The target was a DUF1415 domain-containing protein from Pseudomonadota.

Target sequence: MSDSAQTVIERTQCWIDNIVIGLNLCPFAGSAFKNGSIEYHVSGKHENDIEQHLQQLAERFKQLDSTDSIETSLLIFARHYKNFDDYLDMLYLANQRLDDLNYVGIYQIASFHPSYCFDGVDANDVANFTNRSPYPMLHILREHSVEEAIEHYDDIASVPENNIKRLRKIGLQEMQHRIKTLSGETP

Starting minibinder sequence: MSREEERRERIRRRLAALPPEIRERLIAEGYEPDSPAFAAQARFLLERKIPGSPLLAYLRFRRFAR

Computed backbone of the complex, before any changes:
């Protein structure tokens, strides 16, 4: 039995608040979250193939085009792409759709996955947790918003090292527990 | 500057800063160098090579916009 769309969104919000913001992994996430300007869209039981998923992505681009109050969007796959290699294949096609629709340079797609593994990094390395989310998802960002956020940040170059140091202090077992608690366990 | 000109300028800046490994890989995979399709896949590949920062791939491209 899969989670309801509302449960998926609530767990995602908990992940953003307690892990992404709470561990300061993305210095730009706090304002969008606080302002309520993140769109959450769950791909559910009625979207069952790659073309339907890419159409959902195209709809997210159109929604961002028409609605300035949405700062950024998350397309969340509650039922698909649990295998990381399948997720990467979908991500490749998502970037092709971004180009097909002439959105390269306007939007960009950041990736998050429960089993995310950076290229050349051991799967058990806690550094992977900057991109380990409770569900597979595509994070759709406005290029302009990213540029503005970067311009107002003093030491953006140190963020990756600081994130890894912070995650190593917490450790793999504790990070695994925090993600598992967000993604499945009723209080 | 028009929206299309601004878009093309962002793509050009992104491509100017690519590590040679990523550039060579995408050329070997058959992408037209400096195309928007090339830039989109480059962002994805660069993200995967920078542990600790899900948003910083774009930062590398931008600093060559001067």
């Amino acid at each position: 039995m899969s989670d309801s769309a509302q449960t998926v969104i609530e767990r995602t919000q908990c992940w953003i608040d307690n892990i992404v913001i709470g561990l300061n992994l993305c210095p730009f996430a706090g304002s969008a979250f606080k302002n309520g300007s993140i769109e959450y869209h769950v791909s559910g039981k009625h979207e069952n193939d790659i073309e339907q998923h890419l159409q959902q992505l195209a709809e997210r681009f159109k929604q961002l085009d028409s609605t300035d109050s949405i700062e950024t969007s998350l397309l969340i796959f509650a039922r698909h792409y649990k295998n990381f290699d399948d997720y990467l294949d979908m991500l490749y096609l998502a970037n092709q759709r971004l180009d097909d629709l002439n959105y390269v340079g306007i939007y960009q797609i950041a990736s998050f996955h429960p089993s995310y593994c950076f290229d050349g990094v051991d799967a058990n390395d806690v550094a992977n947790f900057t991109n380990r989310s409770p569900y597979p998802m595509l994070h759709i960002l406005r290029e302009h918003s990213v540029e503005e956020a970067i311009e107002h940040y003093d030491d953006i170059a140190s963020v990756p090292e600081n994130n890894i140091k912070r995650l190593r202090k917490i450790g793999l077992q504790e990070m695994q527990h925090r993600i598992k608690t967000l993604s499945g366990e009723t209080p | 500057m028009s929206r299309e000109e601004e878009r093309r300028e962002r793509i050009r800046r992104r491509l100017a800063a690519l590590p040679p490994e990523i550039r060579e890989r995408l050329i070997a995979e058959g992408y037209e160098p400096d195309s928007p399709a090339f830039a989109a896949q480059a962002r994805f590949l660069l993200e995967r090579k920078i542990p600790g920062s899900p948003l910083l791939a774009y930062l590398r491209f931008r600093r060559f916009a001067r």

All structures and binding outcomes described here were predicted by computer, not measured.

## Variant 1: A40P/F44L

In the binder's third helix, A40 grazed target N95, L98 and V104, while F44 rested against target L88 and L91. Together, A40P/F44L were predicted to destabilize the complex and were dropped. The variant could not be placed reliably. Proline may have distorted the helix, but neither mutation was tested alone.

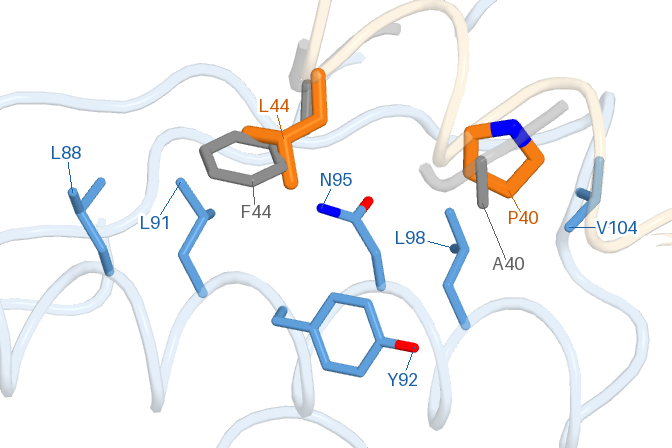
A40P/F44L near target L88, L91, N95 and V104, with old side chains gray, new ones orange and target residues blue. Each close-up shows one of several predicted models, with close polar atoms joined by dashes; the description keeps to bonds found in a majority of the models.

## Variant 2: F44M/E47S/R48Y/P51Y

Besides F44, this variant replaced E47, which hydrogen-bonded to target S111, and R48, which touched target L88 and bonded to the backbone of C117 and D119. In the following binder loop, P51 had lain against target F118 and V121. Predicted binding was greatly reduced, and the starting sequence remained the working design. No dependable pose emerged, plausibly because several neighboring anchors were lost at once.

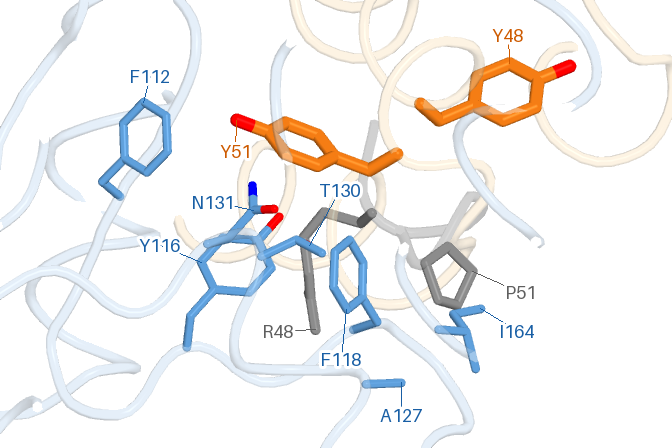
R48Y/P51Y overlaid on the earlier pose, near target F112, Y116 and F118.

## Variant 3: E29Q

E29, in the binder's second helix, had no lasting contact with the target. Predicted binding was essentially unchanged by E29Q, which was not kept. Glutamine likewise found no steady partner, suggesting that this charge mattered little. A salt bridge appeared between binder R25 and target D119 without evident benefit.

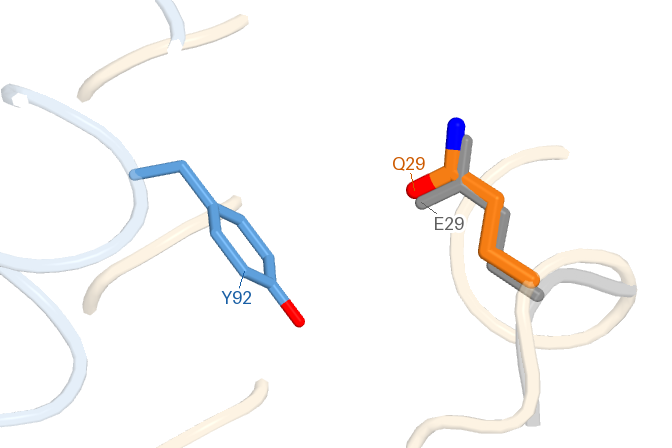
E29Q with target Y92.

## Variant 4: A40G/R43M

Binder R43, one helical turn from the lightly engaged A40, hydrogen-bonded to target Q108 and lay against Q108 and A110. The variant was predicted to bind about as well as the working design and was not adopted. G40 only brushed target V104, and M43 only brushed Q108. Binder R48 gained contact with target F118, while binder P36, Q41 and F44 each lost an interaction. The R43 hydrogen bond therefore seemed dispensable in this setting.

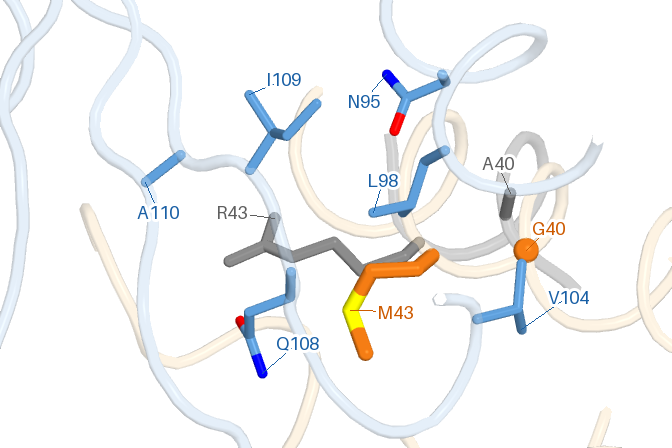
A40G/R43M near target V104, Q108 and A110.

## Variant 5: R3W/E29V/A37K/P51L

R3, in the binder's first helix, formed a salt bridge with target D65, and A37, in the third, touched target D99. They were mutated along with the unengaged E29 and with P51, the partner of target F118 and V121. Predicted affinity decreased sharply, and the set was discarded. The binder's placement became uncertain. Losing the salt bridge or the proline's rigidity could have contributed.

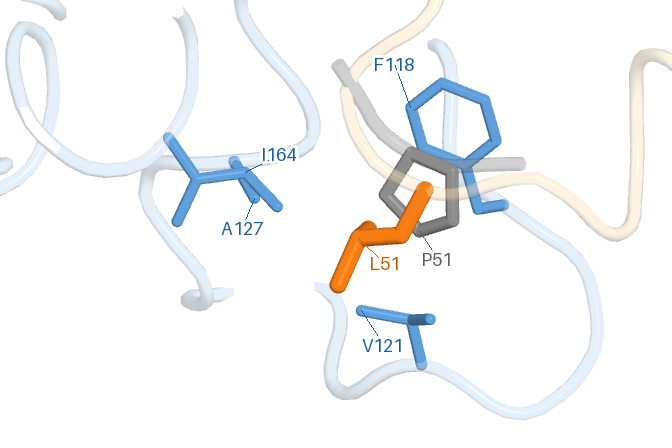
P51L near target F118, V121, A127 and I164.

## Variant 6: L26Y

L26 sat in the binder's second helix without a steady target partner. L26Y was predicted to bind worse and was rejected. It gave no trustworthy pose, and interface contacts did not explain the result. The larger ring may have disturbed the binder's own packing.

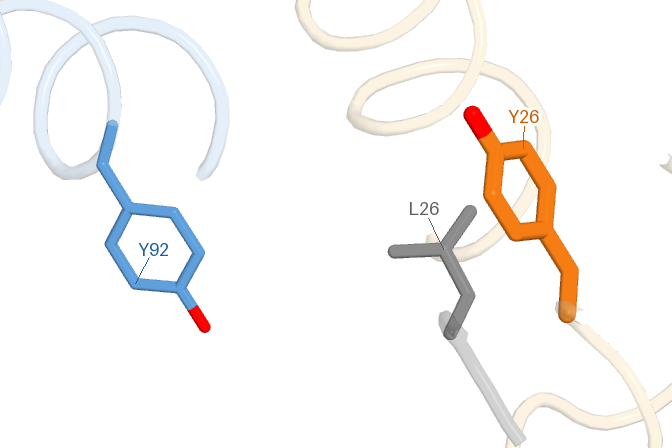
L26Y with target Y92.

## Variant 7: L59Y

In the binder's fourth helix, L59 leaned on target I150 and I156. L59Y left predicted binding about the same, so leucine stayed. Tyrosine kept both contacts and reached target A157, while binder L56 met target F28. This hydrophobic patch apparently accommodated a ring without rewarding it.

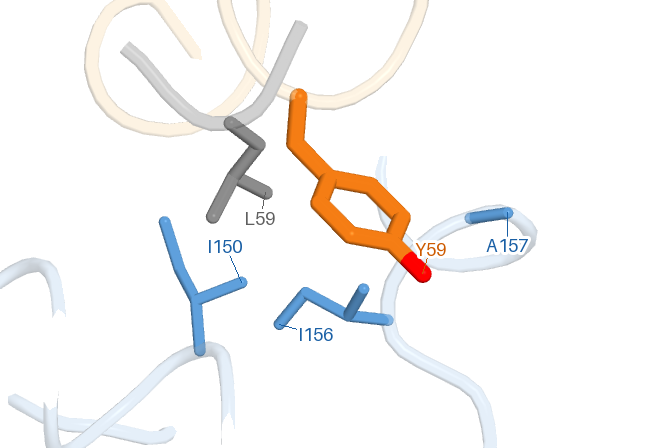
L59Y beside target I150, I156 and A157.

## Variant 8: R10Y/L56F

R10, in the binder's first helix, bonded to the backbone of target G105, touched E143 and formed a salt bridge with E147. Binder loop residue L56 had no persistent contact. The pair was predicted to destabilize the complex and was set aside. New contacts could not be assigned. Tyrosine cannot replace arginine's charge beside two glutamates, a possible cause, although L56F may have shared responsibility.

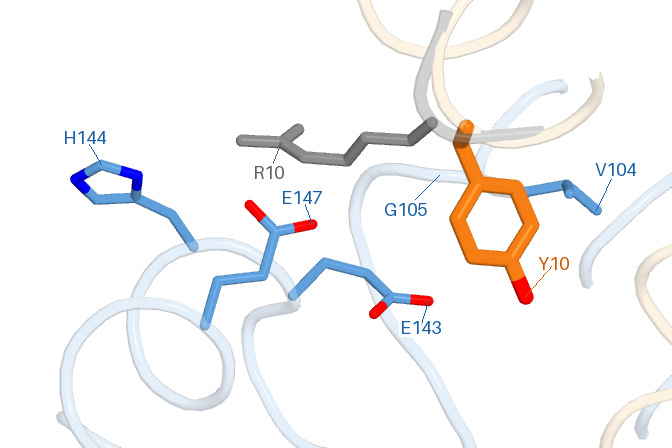
R10Y near target G105, E143 and E147.

## Variant 9: A40Q/R48Y/P51H/L59W

These mutations replaced binder A40 near target V104, R48 and P51 along the target's C117–V121 loop, and L59 against target I150 and I156. The variant was predicted to bind far worse and was dropped. No clear binding arrangement remained. As in variant 2, changing R48 and P51 may have loosened the hold on that loop, but their effects were not isolated.

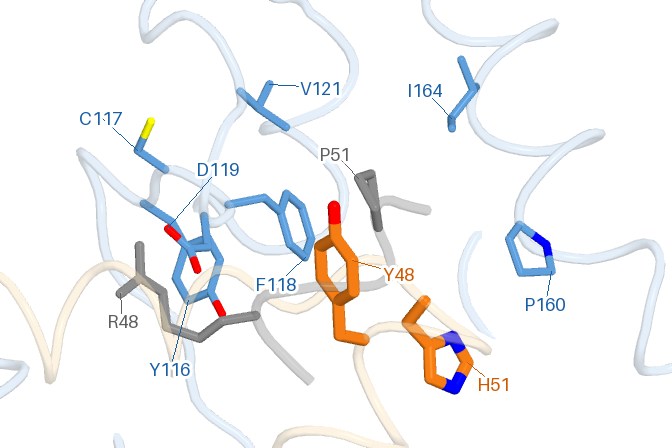
R48Y/P51H overlaid on the earlier pose, near target C117, F118, D119 and V121.

## Variant 10: G52Y

The backbone of binder loop residue G52 hydrogen-bonded to target N163. With G52Y, predicted affinity decreased, so glycine was retained. The variant's position was unresolved. The loop may have needed glycine's backbone freedom, or lacked room for a ring.

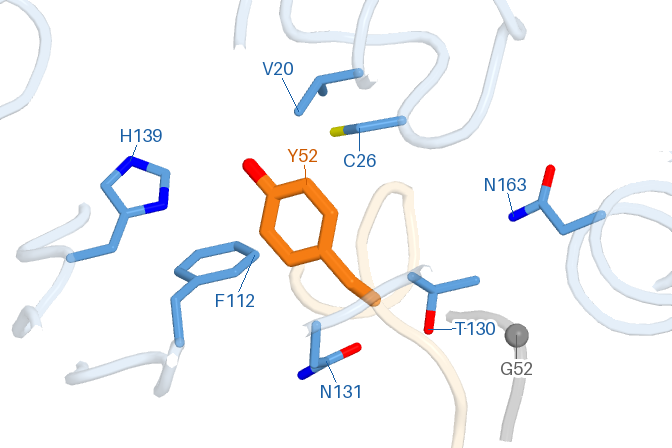
G52Y overlaid on the earlier pose, near target F112, N131 and N163.

## Variant 11: R7V

From the binder's first helix, R7 hydrogen-bonded to the backbone of target N102 and V104 and lay along N102, G105 and I106. Predicted binding was reduced by R7V, which was not kept. Valine retained only the contact with target G105. It probably fell short because its small, nonpolar side chain offered the loop no hydrogen bonds.

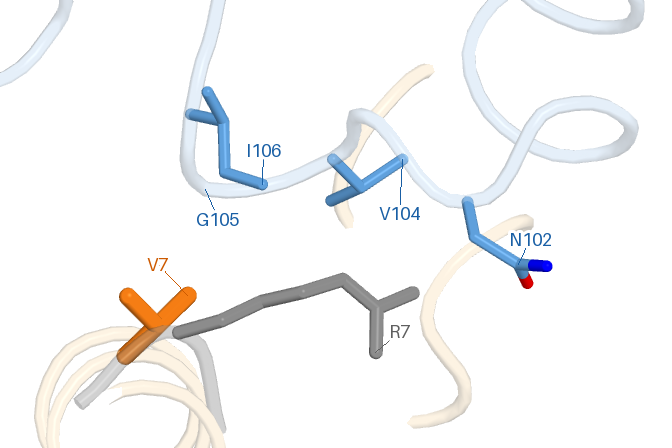
R7V beside target N102, V104, G105 and I106.

## Variant 12: R7H

The same arginine, with its bonds to target N102 and V104, was changed to histidine. R7H was predicted to bind worse than the working design, and arginine stayed. No reliable contacts could be read. Together with R7V, this suggested that the site needed reach as well as hydrogen-bond donors.

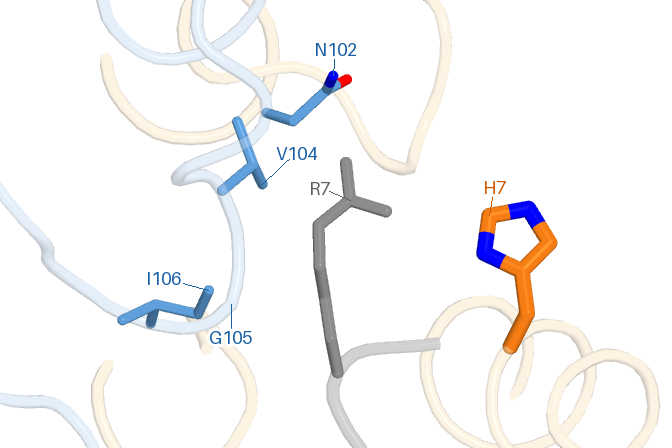
R7H overlaid on the earlier pose, near target N102, V104, G105 and I106.

## Variant 13: R7F/P36N/A37R/P51F

Binder R7 and P36 both contacted target V104, A37 touched target D99, and P51 met target F118 and V121. Mutating all four was predicted to destabilize the complex severely, and the set was rejected. The binder had no well-defined placement. Losing R7 probably contributed, given the single mutations there, but the other changes could not be judged separately.

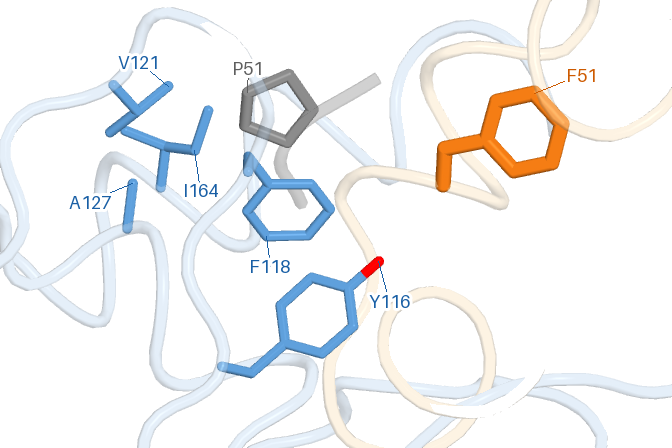
P51F overlaid on the earlier pose, near target F118, V121 and I164.

## Variant 14: E47Q/K49I

Near the end of the binder's third helix, E47 bonded to both the backbone and side chain of target S111, and K49 formed a salt bridge with target D119. Predicted affinity decreased steeply, and both original residues stayed. The pose was too uncertain to interpret. Glutamine may have accepted hydrogen bonds less well, while isoleucine could not pair with aspartate; either loss could have mattered.

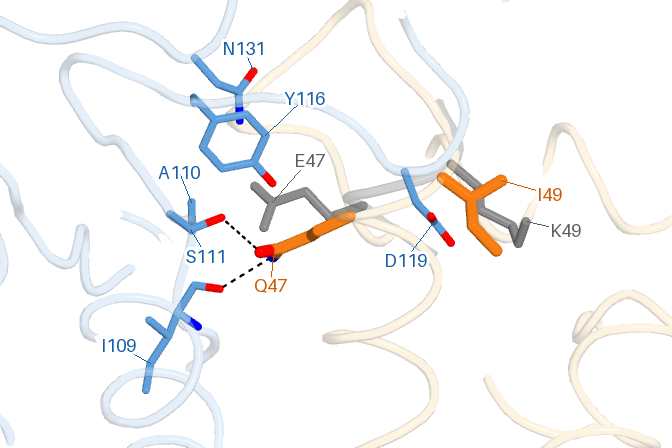
E47Q/K49I near target S111, Y116 and D119.

## Variant 15: A37R

Binder A37, early in the third helix, offered only a methyl group to target D99. A37R was predicted to stabilize the complex and entered the working design. Arginine formed salt bridges with target D99 and D100 and lay against Q96, so charge complementarity was the likely reason. Elsewhere, binder R48 and L56 gained contacts with target F118 and I150, respectively, while binder Q41 lost its bond to target Y92. The setback in variant 13 thus probably arose from the accompanying mutations.

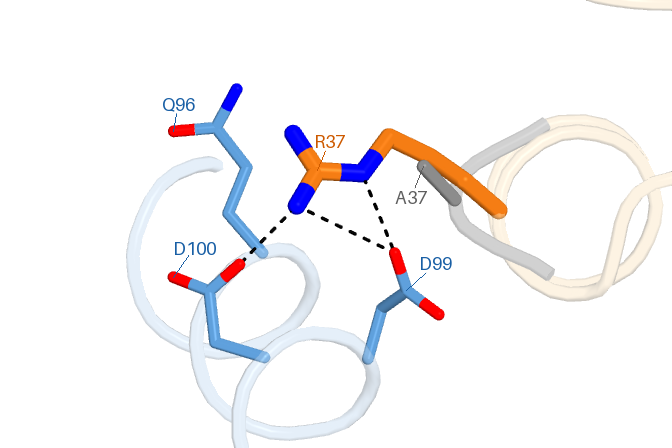
A37R beside target Q96, D99 and D100.

## Variant 16: E47V/R48D/G52I/L55V

Binder E47 and G52 bonded to target S111 and N163, respectively, and binder L55 touched target C26 and L141. Binder R48 now lay against target F84, L88 and F118, bonded to C117 and formed a salt bridge with D119. Predicted binding was much reduced, and none of these mutations was kept. No convincing pose was found. Aspartate may have repelled target D119, compounding lost hydrogen bonds and crowding at binder position 52.

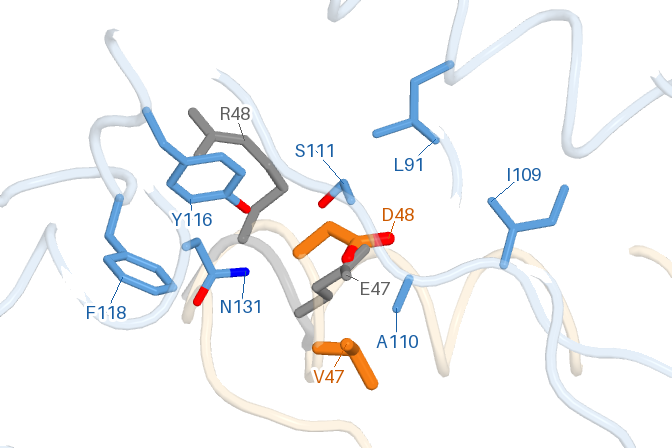
E47V/R48D overlaid on the earlier pose, near target L91, S111 and F118.

## Variant 17: F44L/P54Y

In the working design, F44 contacted target L91 and Y92, while loop residue P54 only skimmed target T130 and N131. Predicted affinity increased, and both mutations were carried forward. Y54 settled against target V20, L25, C26 and F112, and L44 met target L91 and N95. Binder A40 and R48 gained hydrogen bonds to target N95 and Y116, respectively, while R48 lost its packing against target D119 and L56 against target I156. The tyrosine ring plausibly filled an underused hydrophobic patch, though its contribution was not separated from that of F44L.

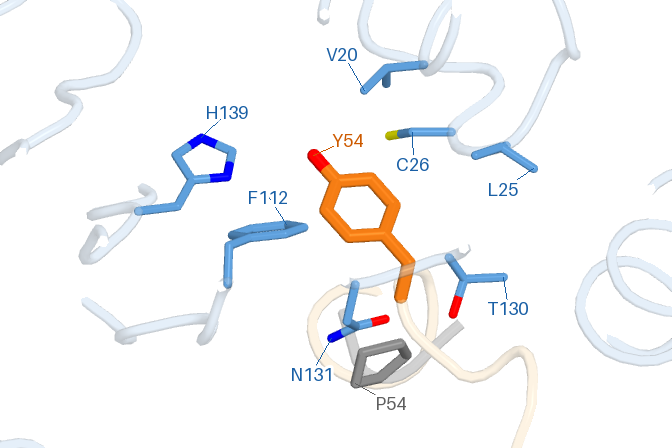
P54Y among target V20, L25, C26 and F112.

## Variant 18: Q41M/I50Q/S53G/R62L

Q41, in the binder's third helix, hydrogen-bonded to target N95. Binder loop residue I50 grazed target F118, while S53 in that loop and R62 in the fourth helix had no steady partners. The variant was predicted to bind better and became the working design. M41 stretched along target Y92, N95 and Q96. Q50 and G53 only brushed target F118 and P160, respectively, and L62 remained unengaged. Binder R48 regained its packing against target D119, while A40 and L44 lost interactions with target N95, and F64 with target A157. Methionine's broader packing offered the most visible explanation, but no mutation could be credited alone.

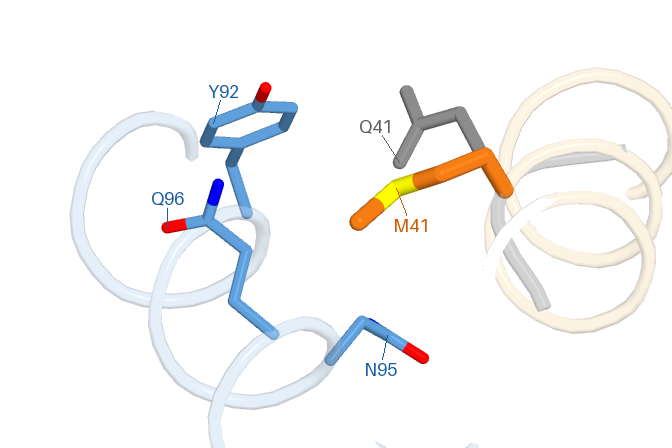
Q41M beside target Y92, N95 and Q96.

## The resulting design and the target's preferences

The best design was variant 18, carrying A37R/Q41M/F44L/I50Q/S53G/P54Y/R62L. It was predicted to bind far better than the starting minibinder, with a confidently modelled interface.

Final sequence: MSREEERRERIRRRLAALPPEIRERLIAEGYEPDSPRFAAMARLLLERKQPGGYLLAYLRFLRFAR

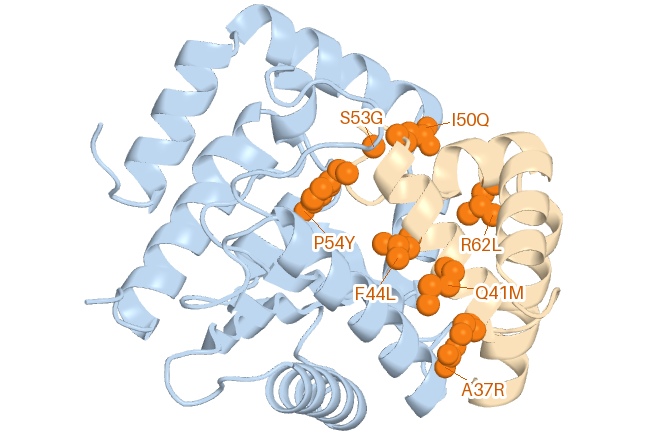
The whole final complex, with the target pale blue, the binder pale orange and side chains that differ from the start as orange spheres.

The predictions favored long, positive side chains facing the target's acidic patches. Binder R37 against target D99 and D100 was the only gain traced to a single mutation. In the first helix, R3 paired with target D65, and R10, R13 and R14 with the target's E143/E147 patch. At binder position 7, arginine reached the target backbone at V104 and was preferred over valine or histidine.

The favored designs also kept binder E47 against target S111, R48 along target C117–D119, P51 against target F118 and a glycine at 52 beside target N163. Of these, only G52 was tested alone. Hydrophobic packing came from binder M41 and L44 on the target helix around Y92, Y54 and L55 around target C26, F112 and L141, and L56 and L59 on target I150, I156 and V159. Support for methionine at 41 and an aromatic ring at 54 came only from combined mutations.

The predictions argued against shortening binder R7 or placing tyrosine at 26 or 52. They also disfavored combinations that put proline at 40, replaced P51, or removed the native charges at 10 or 47–49. Neutralizing E29 or enlarging L59 to tyrosine brought no predicted benefit.